# Reading an Acidic Helix: Antibody Edits Against a CarD-like Domain

The target is a bacterial CarD-like/TRCF RNAP-interacting domain-containing protein. The site is one helix and the loop after it, and it poses two chemical problems at once. The helix carries a run of acids, Glu155, Glu157, Asp158 and Glu161, which ask for positive charge and hydrogen bonds. Its far end and the following loop offer greasy surface at Leu166 and Met169, with another acid, Glu168, between them. A binder has to satisfy both characters without burying a charge that has no partner.

The binder is an antibody Fv, with a heavy and a light chain. Residues are numbered sequentially along each chain as shown.

Target sequence: MFKVGEYVVYGMNGVCRVEEIGPMPLSGMDSDKIYYTLLPLYTKGSTVFTPVDNKKVKIRSVISKKQALELMDEMPDVEEIEVVDDKKRELAYKEALKSCDCREWMRIINTVYKRKEERQAQGKKMSACDERYLKQAQDSLFGEFAISLRIEKNEVEDYMEQRSNLKEMAPAS

Starting design, heavy then light chain: VH: EVQLVESGGGLVQPGGSLRLSCAASGFTLSDARMNWVRQAPGKGLEWVGFIRSKRYGETTEYSTSVKGRFTISRDNSKNTLYLQMNSLRAEDTAVYYCARPGRKGDKEFWGQGTLVTVSS VL: DIQMTQSPSSLSASVGDRVTITCRASSSGFFLHWYQQKPGKAPKLLIYDASKLQSGVPSRFSGSGSGTDYTLTISSLQPEDFATYYCQQSSSKSVTFGQGTKLEIK

Predicted complex (target, then binder):
Amino acid sequence: MFKVGEYVVYGMNGVCRVEEIGPMPLSGMDSDKIYYTLLPLYTKGSTVFTPVDNKKVKIRSVISKKQALELMDEMPDVEEIEVVDDKKRELAYKEALKSCDCREWMRIINTVYKRKEERQAQGKKMSACDERYLKQAQDSLFGEFAISLRIEKNEVEDYMEQRSNLKEMAPAS
Amino acid sequence: EVQLVESGGGLVQPGGSLRLSCAASGFTLSDARMNWVRQAPGKGLEWVGFIRSKRYGETTEYSTSVKGRFTISRDNSKNTLYLQMNSLRAEDTAVYYCARPGRKGDKEFWGQGTLVTVSS
Amino acid sequence: DIQMTQSPSSLSASVGDRVTITCRASSSGFFLHWYQQKPGKAPKLLIYDASKLQSGVPSRFSGSGSGTDYTLTISSLQPEDFATYYCQQSSSKSVTFGQGTKLEIK
Repeated sequence: MFKVGEYVVYGMNGVCRVEEIGPMPLSGMDSDKIYYTLLPLYTKGSTVFTPVDNKKVKIRSVISKKQALELMDEMPDVEEIEVVDDKKRELAYKEALKSCDCREWMRIINTVYKRKEERQAQGKKMSACDERYLKQAQDSLFGEFAISLRIEKNEVEDYMEQRSNLKEMAPAS
Repeated sequence: EVQLVESGGGLVQPGGSLRLSCAASGFTLSDARMNWVRQAPGKGLEWVGFIRSKRYGETTEYSTSVKGRFTISRDNSKNTLYLQMNSLRAEDTAVYYCARPGRKGDKEFWGQGTLVTVSS
Repeated sequence: DIQMTQSPSSLSASVGDRVTITCRASSSGFFLHWYQQKPGKAPKLLIYDASKLQSGVPSRFSGSGSGTDYTLTISSLQPEDFATYYCQQSSSKSVTFGQGTKLEIK
């Protein structure tokens, strides 16, 4: 059971803050159901209402700082999404976003980065689909990391780079 | 061998301008975040600003003491970092260092510094 | 901006002494490094990421701490250790040095 003021990850909305727990504020007919009122932090959209017993959309607590650091270290080794068909790849992106699994979000990011490099080598721009899903995956993953590390979302990528460099710093000579 | 060599320091009047150079060798400058750090005579170290690597868009950040007056840039064809200093004040008098933070396969490197004196 | 406060500002000690220098940050979310600087020289990195010893730095130097409170320790001072020491925070938005600690021979 989440508490008011707690940060959670909710489906494709990514990181949300629990604003209220109580009966549905816009319905007078079902006073027995209790809802979370969730405010997405990093994605566009209005307040979300979801039953506390919702089983259709995944919801979980934001990961710990320790877990975030471990995931950052794993990111270079996370496999790309292997589907080459454009329609199947978009479906895989959607499923990865809905999973609320940081490693699945990393798969989107790594896949889009690889495709961006390949397309640049062919003189092509990044596809609109890749841009949309990259932004959503980044908002979710880096948004969660920002909460876990207590920094701003726009600081996360640089933090990850600094951490990677420091872990692999070679000795002189 | 990694080396950083600052140049372009000298005497300048208040309100004047000066451009410092930091010539890099032994690594590709655009692959690294680069810092400018200064030290007034007899004083502590003061961060001036940095430019991010090309991967992170070569965006810049500045200390509040120099923001709006100083501009960091680089010329990748010359493997050279620049600090453009405008509207100089007496309190900008310092030795200016460029520095590259430690990274995969490399340690942190500092130049030997170049002296800027702002005086009438 | 993250502010870094070092203590003490100066310190006199004898060869063989154990010395402790502290650094306190106004907030968190950064990487912490320790530098040594001798007169007329560029700073030298001693400790990175709070506790990791830079290659070529003697094992008498150590660092500890997390969050906002950090410590540099020199377990047995040597003549070459008399210098000024700085902590430095490195974040995505800024870099900040402490004001420095001058370590002098007694």

Every structure and outcome below is computed, not measured: these are plausible predictions that no experiment has checked. Each mutant is compared with the reference, the best design so far, which at first is the starting design.

## The second heavy loop, beside Glu161

Problem: Heavy serine 53 to alanine is a single edit in the second heavy loop. Does this mutant retain, exceed or fall short of the predicted binding of the reference?

Solution: It is predicted to exceed it, and the edit is carried forward. Ser53 makes only a glancing contact with the target's Glu161, and Ala53 makes no steady one. The gain appears next door, where heavy Arg33 now forms a salt bridge with Glu161 and rests against Gln162, while heavy Tyr56 gives up its packing on Glu157. Perhaps the smaller, nonpolar side chain makes it easier for the arginine to serve the acid.

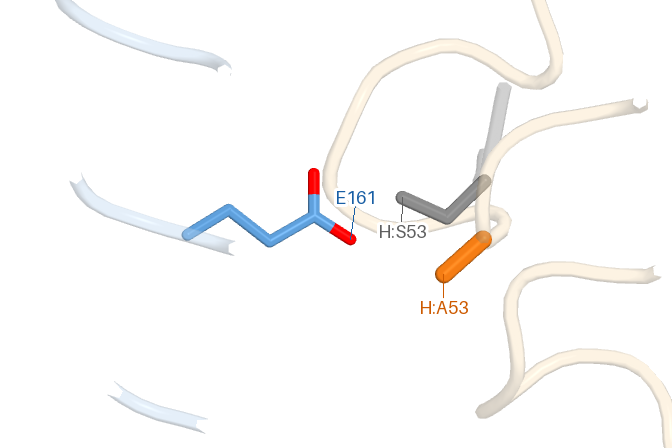
Heavy serine 53 to alanine beside the target's Glu161, with the old side chain in gray, the new one in orange and the target in blue. Here and below, any dashes link polar atoms that lie close in one sampled model; the text counts only contacts that most of the models share.

## The third heavy loop, over Asn165 to Met169

Problem: Two edits fall in the third heavy loop: heavy proline 101 to phenylalanine and heavy lysine 104 to glutamine. If adopted together, would they be worth keeping for binding?

Solution: No, predicted binding declines sharply, and the reference stands. In the reference, Pro101 has no steady contact with the target, while Lys104 lies against Glu168. The model cannot place this mutant reliably, so its new contacts can't be read. Losing a positive charge beside an acid is one possible cost, though the pair can't be separated here.

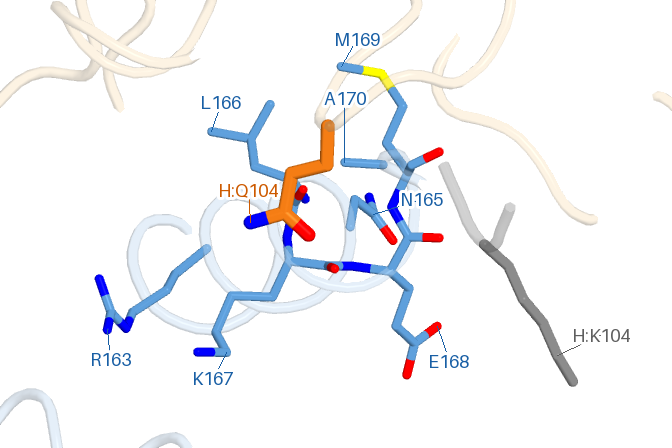
Heavy lysine 104 to glutamine near the target's Asn165, Leu166, Glu168 and Met169, laid onto the earlier pose.

Problem: Now one edit comes from each chain: heavy glycine 105 to serine and light serine 90 to aspartate, both in third loops. Would the pair be considered an affinity-maturing change?

Solution: No, it is predicted to erode affinity badly, so neither edit is kept. Gly105 joins Glu168 through a hydrogen bond between the two backbones, and light Ser90 hydrogen-bonds to Gln162. Neither replacement has a dependable modelled position. Asp90 would add negative charge near a helix already rich in acids, which may be part of the trouble.

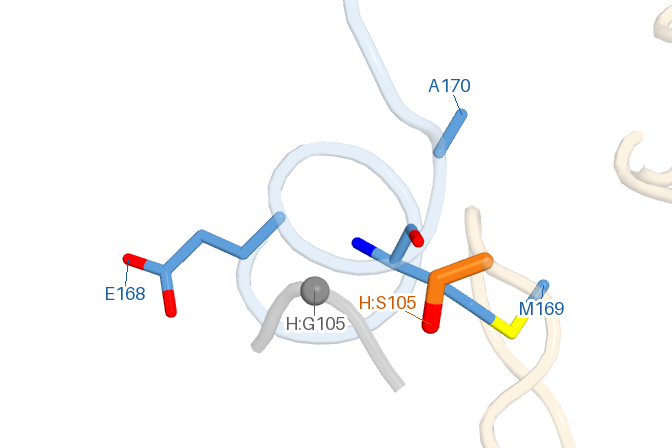
Heavy glycine 105 to serine near the target's Glu168, Met169 and Ala170, laid onto the earlier pose.

Problem: Three edits cluster in the third heavy loop: proline 101 to phenylalanine, lysine 104 to glutamine and glycine 105 to serine. What are they likely to do to binding?

Solution: They likely diminish it, by a large predicted margin, and the reference is unchanged. Lys104 and Gly105 both meet Glu168 in the reference, one by packing and the other through its backbone; Pro101 has no steady partner. The mutant's placement is too uncertain to show what replaces them. Changing both neighbors of Glu168 at once may simply leave that acid poorly served.

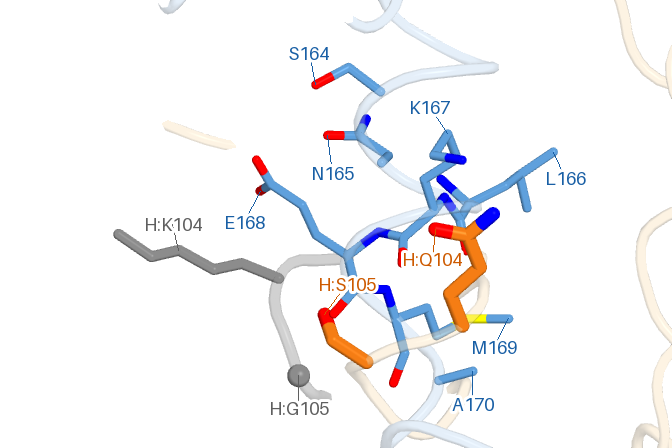
Heavy lysine 104 to glutamine and glycine 105 to serine near the target's Asn165, Glu168 and Met169, laid onto the earlier pose.

Problem: This mutant leaves Lys104 alone and combines heavy proline 101 to phenylalanine with heavy glycine 105 to serine. How does that alter the way the binder recognizes the target?

Solution: Recognition is predicted to worsen greatly, and the edits are dropped. The lysine's charge is still present, so its loss can't be the whole story of this loop. What is at stake is Gly105's backbone bond to Glu168, since Pro101 holds nothing steadily. Serine is bulkier than glycine and may fit less easily, but no trustworthy pose exists to confirm it.

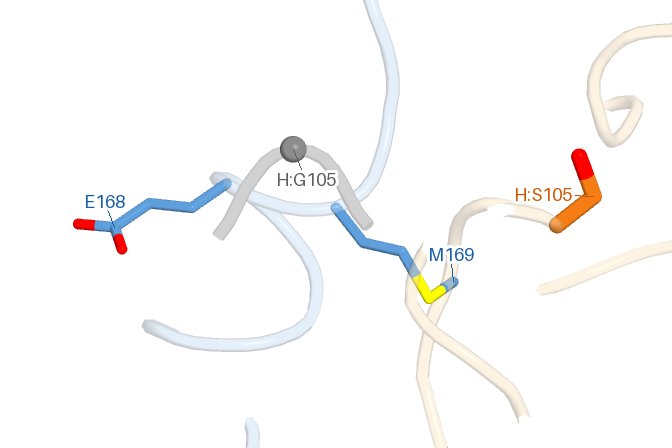
Heavy glycine 105 to serine near the target's Glu168 and Met169, laid onto the earlier pose.

Problem: Three more edits go into the same loop: heavy lysine 104 to serine, glycine 105 to serine and lysine 107 to aspartate. Does the mutant retain, exceed or fall short of the reference's predicted binding?

Solution: It falls far short in the prediction, and the reference holds. Here the new contacts are visible. Lys104's packing and Gly105's backbone bond, both to Glu168, disappear, as does Lys107's light touch on Met169; none of the replacements finds a steady partner. The binder shifts, and heavy Arg52 gains a salt bridge with Glu161, but heavy Arg103 leaves Asn165 and light Tyr48 leaves Met169. Trading two lysines for a neutral and an acidic residue probably suits Glu168 poorly.

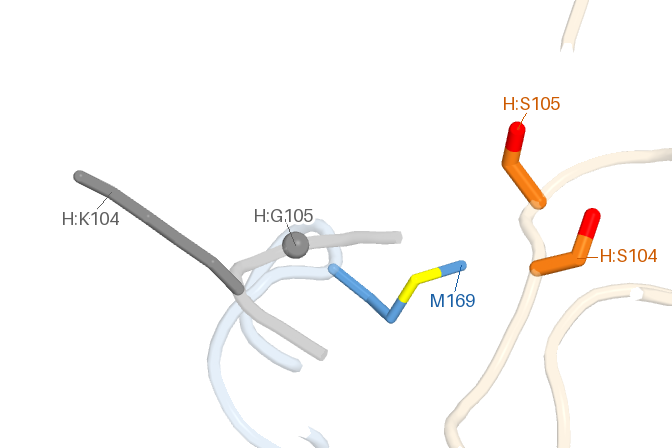
Heavy lysine 104 to serine and glycine 105 to serine near the target's Met169, with the old binder laid onto the new pose.

## Both chains along the helix

Problem: The next edits span three loops: heavy tyrosine 56 to phenylalanine, heavy lysine 104 to glutamate and light serine 92 to phenylalanine. Would this mutant be worth keeping for binding?

Solution: No, predicted binding drops steeply, and nothing is carried forward. In the reference, Tyr56 packs against Glu161, Lys104 lies along Glu168, and light Ser92 hydrogen-bonds to Glu155 while also touching Asp158. The new side chains have no reliable placement. Glu104 would set like charge near Glu168, and Phe92 can't offer the hydrogen bond that serine's hydroxyl can; either may contribute.

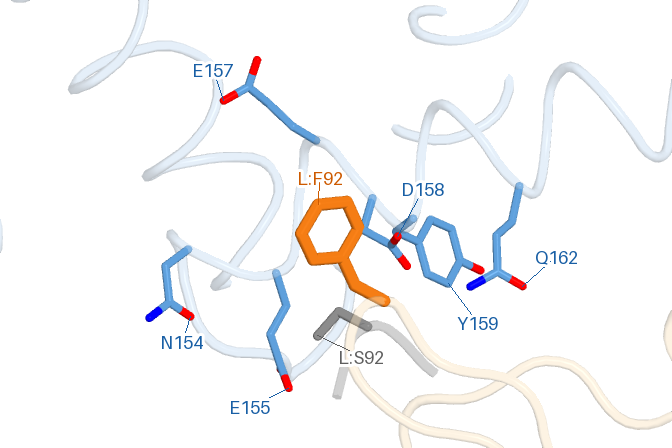
Light serine 92 to phenylalanine near the target's Glu155, Asp158, Tyr159 and Gln162, laid onto the earlier pose.

Problem: Back in the third heavy loop, the edits are lysine 104 to proline, lysine 107 to serine and glutamate 108 to histidine. Would they be considered affinity-maturing together?

Solution: No, the model expects them to erode affinity heavily, and the reference remains. Lys104 supplies the main contact here, against Glu168, while Lys107 and Glu108 only brush Met169. The mutant's pose is too unsure to compare in detail. Proline is rigid and uncharged, so it may both strain the loop and remove a favorable charge.

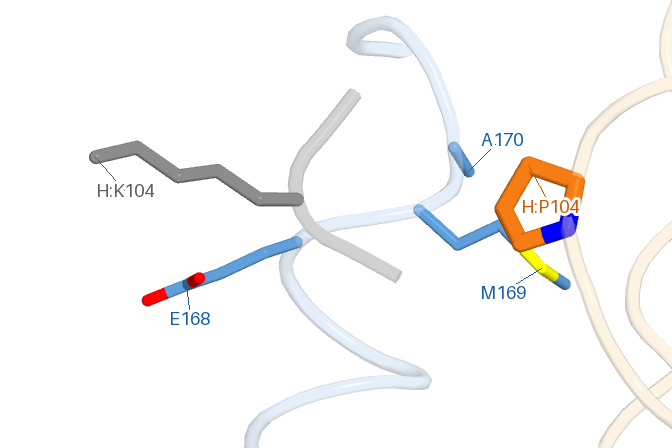
Heavy lysine 104 to proline near the target's Glu168, Met169 and Ala170, laid onto the earlier pose.

Problem: Two edits swap one basic residue for another, heavy arginine 103 to lysine and heavy lysine 107 to arginine. The third is light phenylalanine 31 to alanine, in the first light loop. What are they likely to do to binding?

Solution: They likely diminish it, again by a large computed margin, and are set aside. Arg103 packs against Asn165 and Lys107 grazes Met169, but Phe31 has the broadest role, covering Tyr159, Gln162, Arg163 and Leu166. No dependable pose shows what follows. Alanine is too small to replace that aromatic surface, a plausible reason among three edits.

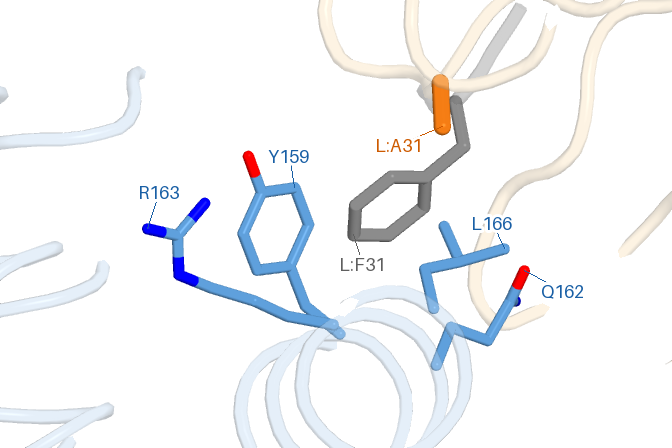
Light phenylalanine 31 to alanine near the target's Tyr159, Gln162, Arg163 and Leu166, laid onto the earlier pose.

Problem: Heavy aspartate 106 to glycine joins light serine 91 to arginine in this mutant. How does the pair alter the way the binder recognizes the target?

Solution: Recognition is predicted to become much worse, so the reference is kept. Position 106 skims Met169 before and after. Light Ser91 gives up its backbone hydrogen bond to Gln162, and Arg91 makes a salt bridge with Glu155 instead. Light Ser92 switches its hydrogen bond from Glu155 to Asp158, and heavy Arg33 no longer packs on Gln162. A new charge pair may not repay the lost contacts at Gln162, though the size of the drop isn't explained by them.

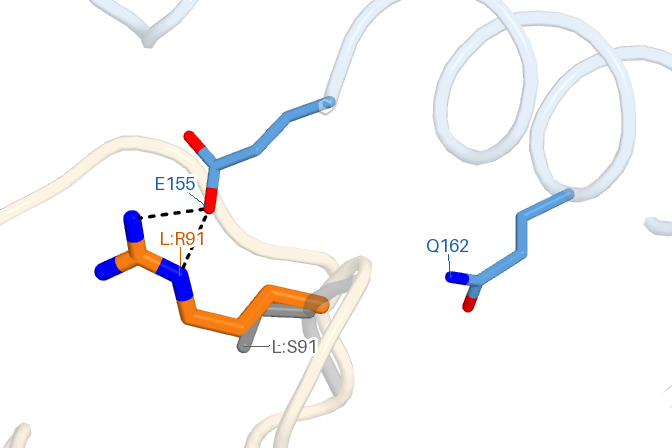
Light serine 91 to arginine near the target's Glu155 and Gln162.

Problem: Three edits come next: heavy glycine 102 to alanine, heavy lysine 104 to glutamate and light phenylalanine 31 to tyrosine. Does this mutant retain, exceed or fall short of the reference's predicted binding?

Solution: It falls well short by prediction, and no edit is kept. Yet many contacts look sound. Ala102 packs on Met169, where Gly102 only grazed it, and Tyr31 keeps all of Phe31's packing while its side chain adds hydrogen bonds to the backbone of Tyr159 and Arg163. Glu104 replaces lysine's packing with a backbone hydrogen bond to Glu168, and heavy Arg33 loses Gln162. Like charges at 104 and 168 are a reasonable suspect, not a proven one.

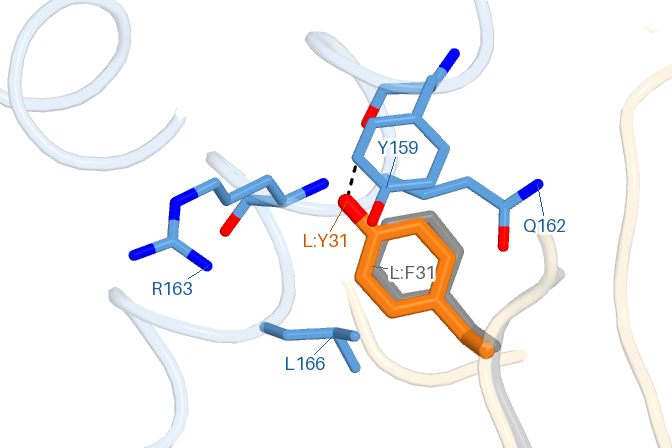
Light phenylalanine 31 to tyrosine near the target's Tyr159, Gln162, Arg163 and Leu166.

## The third heavy loop and a light-chain neighbor

Problem: Heavy proline 101 to phenylalanine and lysine 104 to glutamine return, now joined by light leucine 32 to phenylalanine in the first light loop. Would the three be worth keeping?

Solution: Yes, predicted binding improves, and all three join the reference. The heavy pair was tried on this same background without Phe32 and did far worse, so the light edit makes the difference in that company; alone, it is untested. Phe32 has no steady target contact, as with Leu32, so any help is indirect. Phe101 and Gln104 touch the target only lightly. The binder shifts: Arg33 packs on Glu161, Ala53 gains a backbone bond to it, and Arg103 bonds backbone to backbone with Asn165, while Gly105's bond to Glu168 is lost. The contacts don't fully explain the gain.

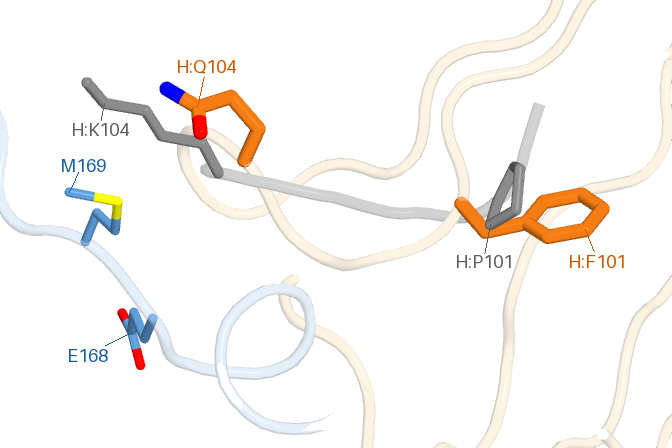
Heavy proline 101 to phenylalanine and lysine 104 to glutamine near the target's Glu168 and Met169.

Problem: Heavy aspartate 106 to lysine is paired with light serine 90 to threonine. Would this be an affinity-maturing change?

Solution: No, affinity is predicted to erode severely, and the reference stays. On charge alone this is surprising, because Asp106 sits near Glu168, where lysine should be more welcome. Light Ser90 hydrogen-bonds to Gln162, and threonine keeps a hydroxyl but adds bulk. With no reliable pose, the contacts leave the result unexplained.

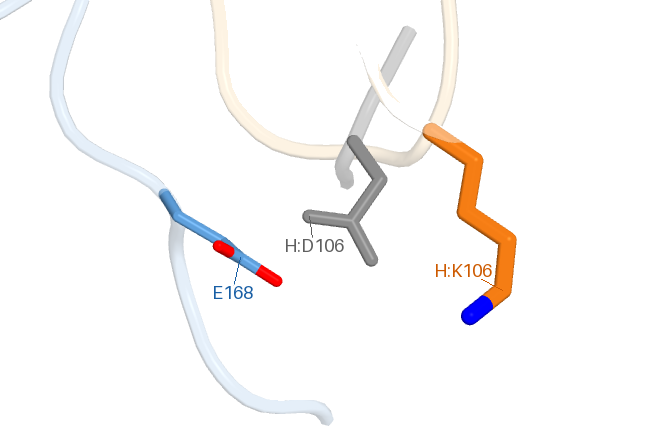
Heavy aspartate 106 to lysine near the target's Glu168, laid onto the earlier pose.

Problem: Heavy arginine 55 to phenylalanine is combined with heavy glutamine 104 back to lysine. What is this mutant likely to do to binding?

Solution: Likely almost nothing, by the model's estimate, so the reference is left as it is. Phe55 packs on Tyr113, where Arg55 had no steady contact, and light Ser92 gains a hydrogen bond to Asp158. Against that, Arg103 loses its salt bridge with Glu168 and its packing on Leu166, and Lys104 only grazes Asn165. New aromatic contact and lost charge pairing may roughly cancel.

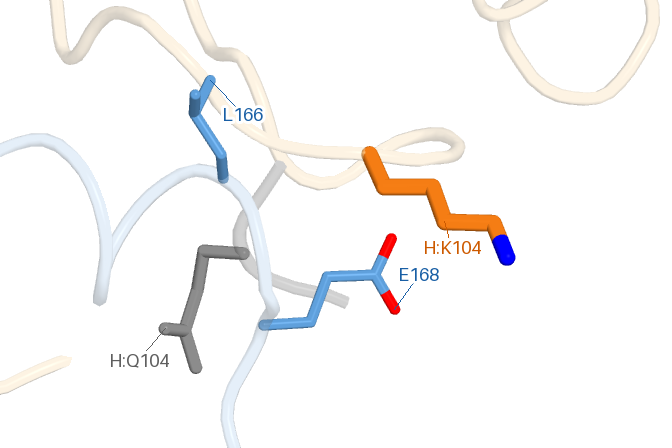
Heavy glutamine 104 to lysine near the target's Leu166 and Glu168, with the old binder laid onto the new pose.

## The first loops of both chains

Problem: Heavy phenylalanine 27 to tryptophan, in the first heavy loop, comes with heavy glutamate 108 to leucine in the third. How do they alter the way the binder recognizes the target?

Solution: Recognition is predicted to improve, and both edits enter the reference. Phe27 has no steady target contact, whereas Trp27 packs on Met169, as a larger aromatic side chain plausibly could. Position 108 has no steady contact either way. Gly105 regains a backbone hydrogen bond to Glu168, and light Ser92 gains one to Asp158. The tryptophan has the clearer contact, but the two edits aren't separated.

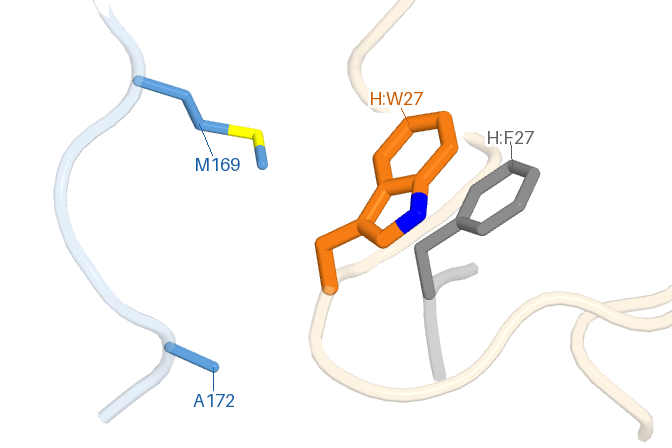
Heavy phenylalanine 27 to tryptophan near the target's Met169 and Ala172.

Problem: Two edits alter the first light loop: phenylalanine 31 to threonine and histidine 33 to tyrosine. Does the mutant retain, exceed or fall short of the reference's predicted binding?

Solution: It falls far short in the model, and the edits are not kept. Phe31 covers Tyr159, Gln162, Arg163 and Leu166; Thr31 only grazes Leu166. Tyr33 still packs on Leu166, as His33 does. The binder shifts, losing Gly105's bond to Glu168 and light Phe30's packing on Ile151. Threonine's small side chain probably leaves too much of the helix uncovered.

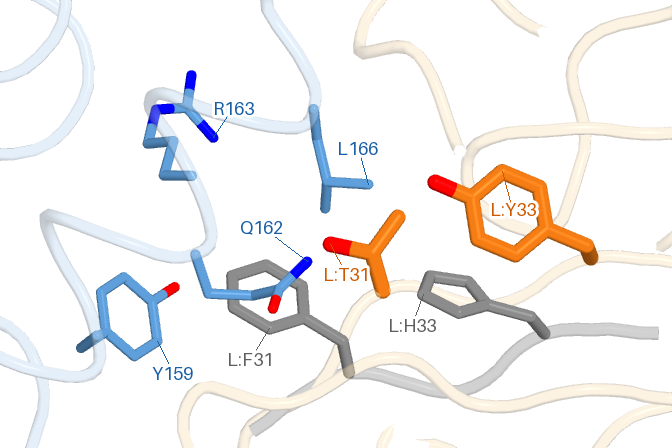
Light phenylalanine 31 to threonine and histidine 33 to tyrosine near the target's Tyr159, Gln162, Arg163 and Leu166.

The best design overall is the reference after the Trp27 and Leu108 edits. It also carries Ala53, Phe101 and Gln104 in the heavy chain and Phe32 in the light, and its predicted binding is far better than the starting design's.

Final design, heavy then light chain: VH: EVQLVESGGGLVQPGGSLRLSCAASGWTLSDARMNWVRQAPGKGLEWVGFIRAKRYGETTEYSTSVKGRFTISRDNSKNTLYLQMNSLRAEDTAVYYCARFGRQGDKLFWGQGTLVTVSS VL: DIQMTQSPSSLSASVGDRVTITCRASSSGFFFHWYQQKPGKAPKLLIYDASKLQSGVPSRFSGSGSGTDYTLTISSLQPEDFATYYCQQSSSKSVTFGQGTKLEIK

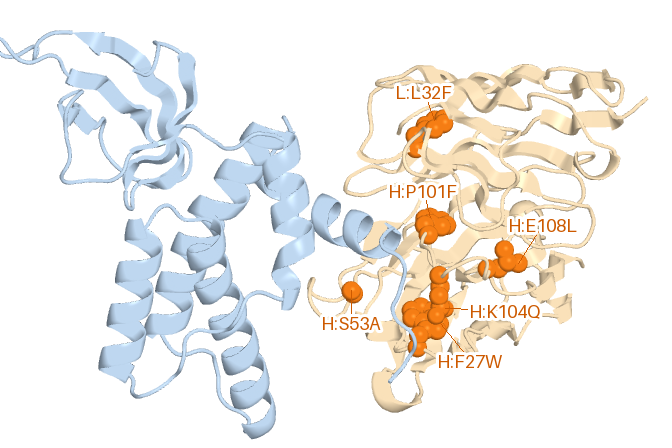
The whole final complex, with the target in pale blue, the binder in pale orange and the side chains that differ from the start as orange spheres.

## What this target wants from a binder

The predictions favor positive charge over the acidic helix. Heavy Arg33 and Arg52 pair with Asp158, and Arg33 also reaches Glu161; both stay in the final design. A small residue at heavy 53 suits this corner, the one lesson here that rests on a single edit.

At the helix's far end, the model favors a broad aromatic at light 31. Alanine and threonine there accompany large losses, and even tyrosine, which keeps the packing, does so in company. Light Ser90, Ser91 and Ser92 supply small polar contacts to Gln162 and the nearby acids, and every mutant that replaces one of them fares far worse, always alongside other edits.

Around Glu168 and Met169, keeping heavy Gly105 is the safer choice: all four mutants with serine there do badly, though never as a lone edit. Heavy 104 depends on its surroundings. Glutamine works with Phe101 and Phe32 but not without Phe32, and lysine is tolerated later, while glutamate, serine and proline appear only in mutants that decline. Arg103 offers Glu168 a salt bridge, and a large aromatic at heavy 27 is a promising partner for Met169.

What to avoid, on these predictions, is added negative charge facing the acids, a shrunken side chain at light 31, and the assumption that a new salt bridge must pay for the contacts it displaces.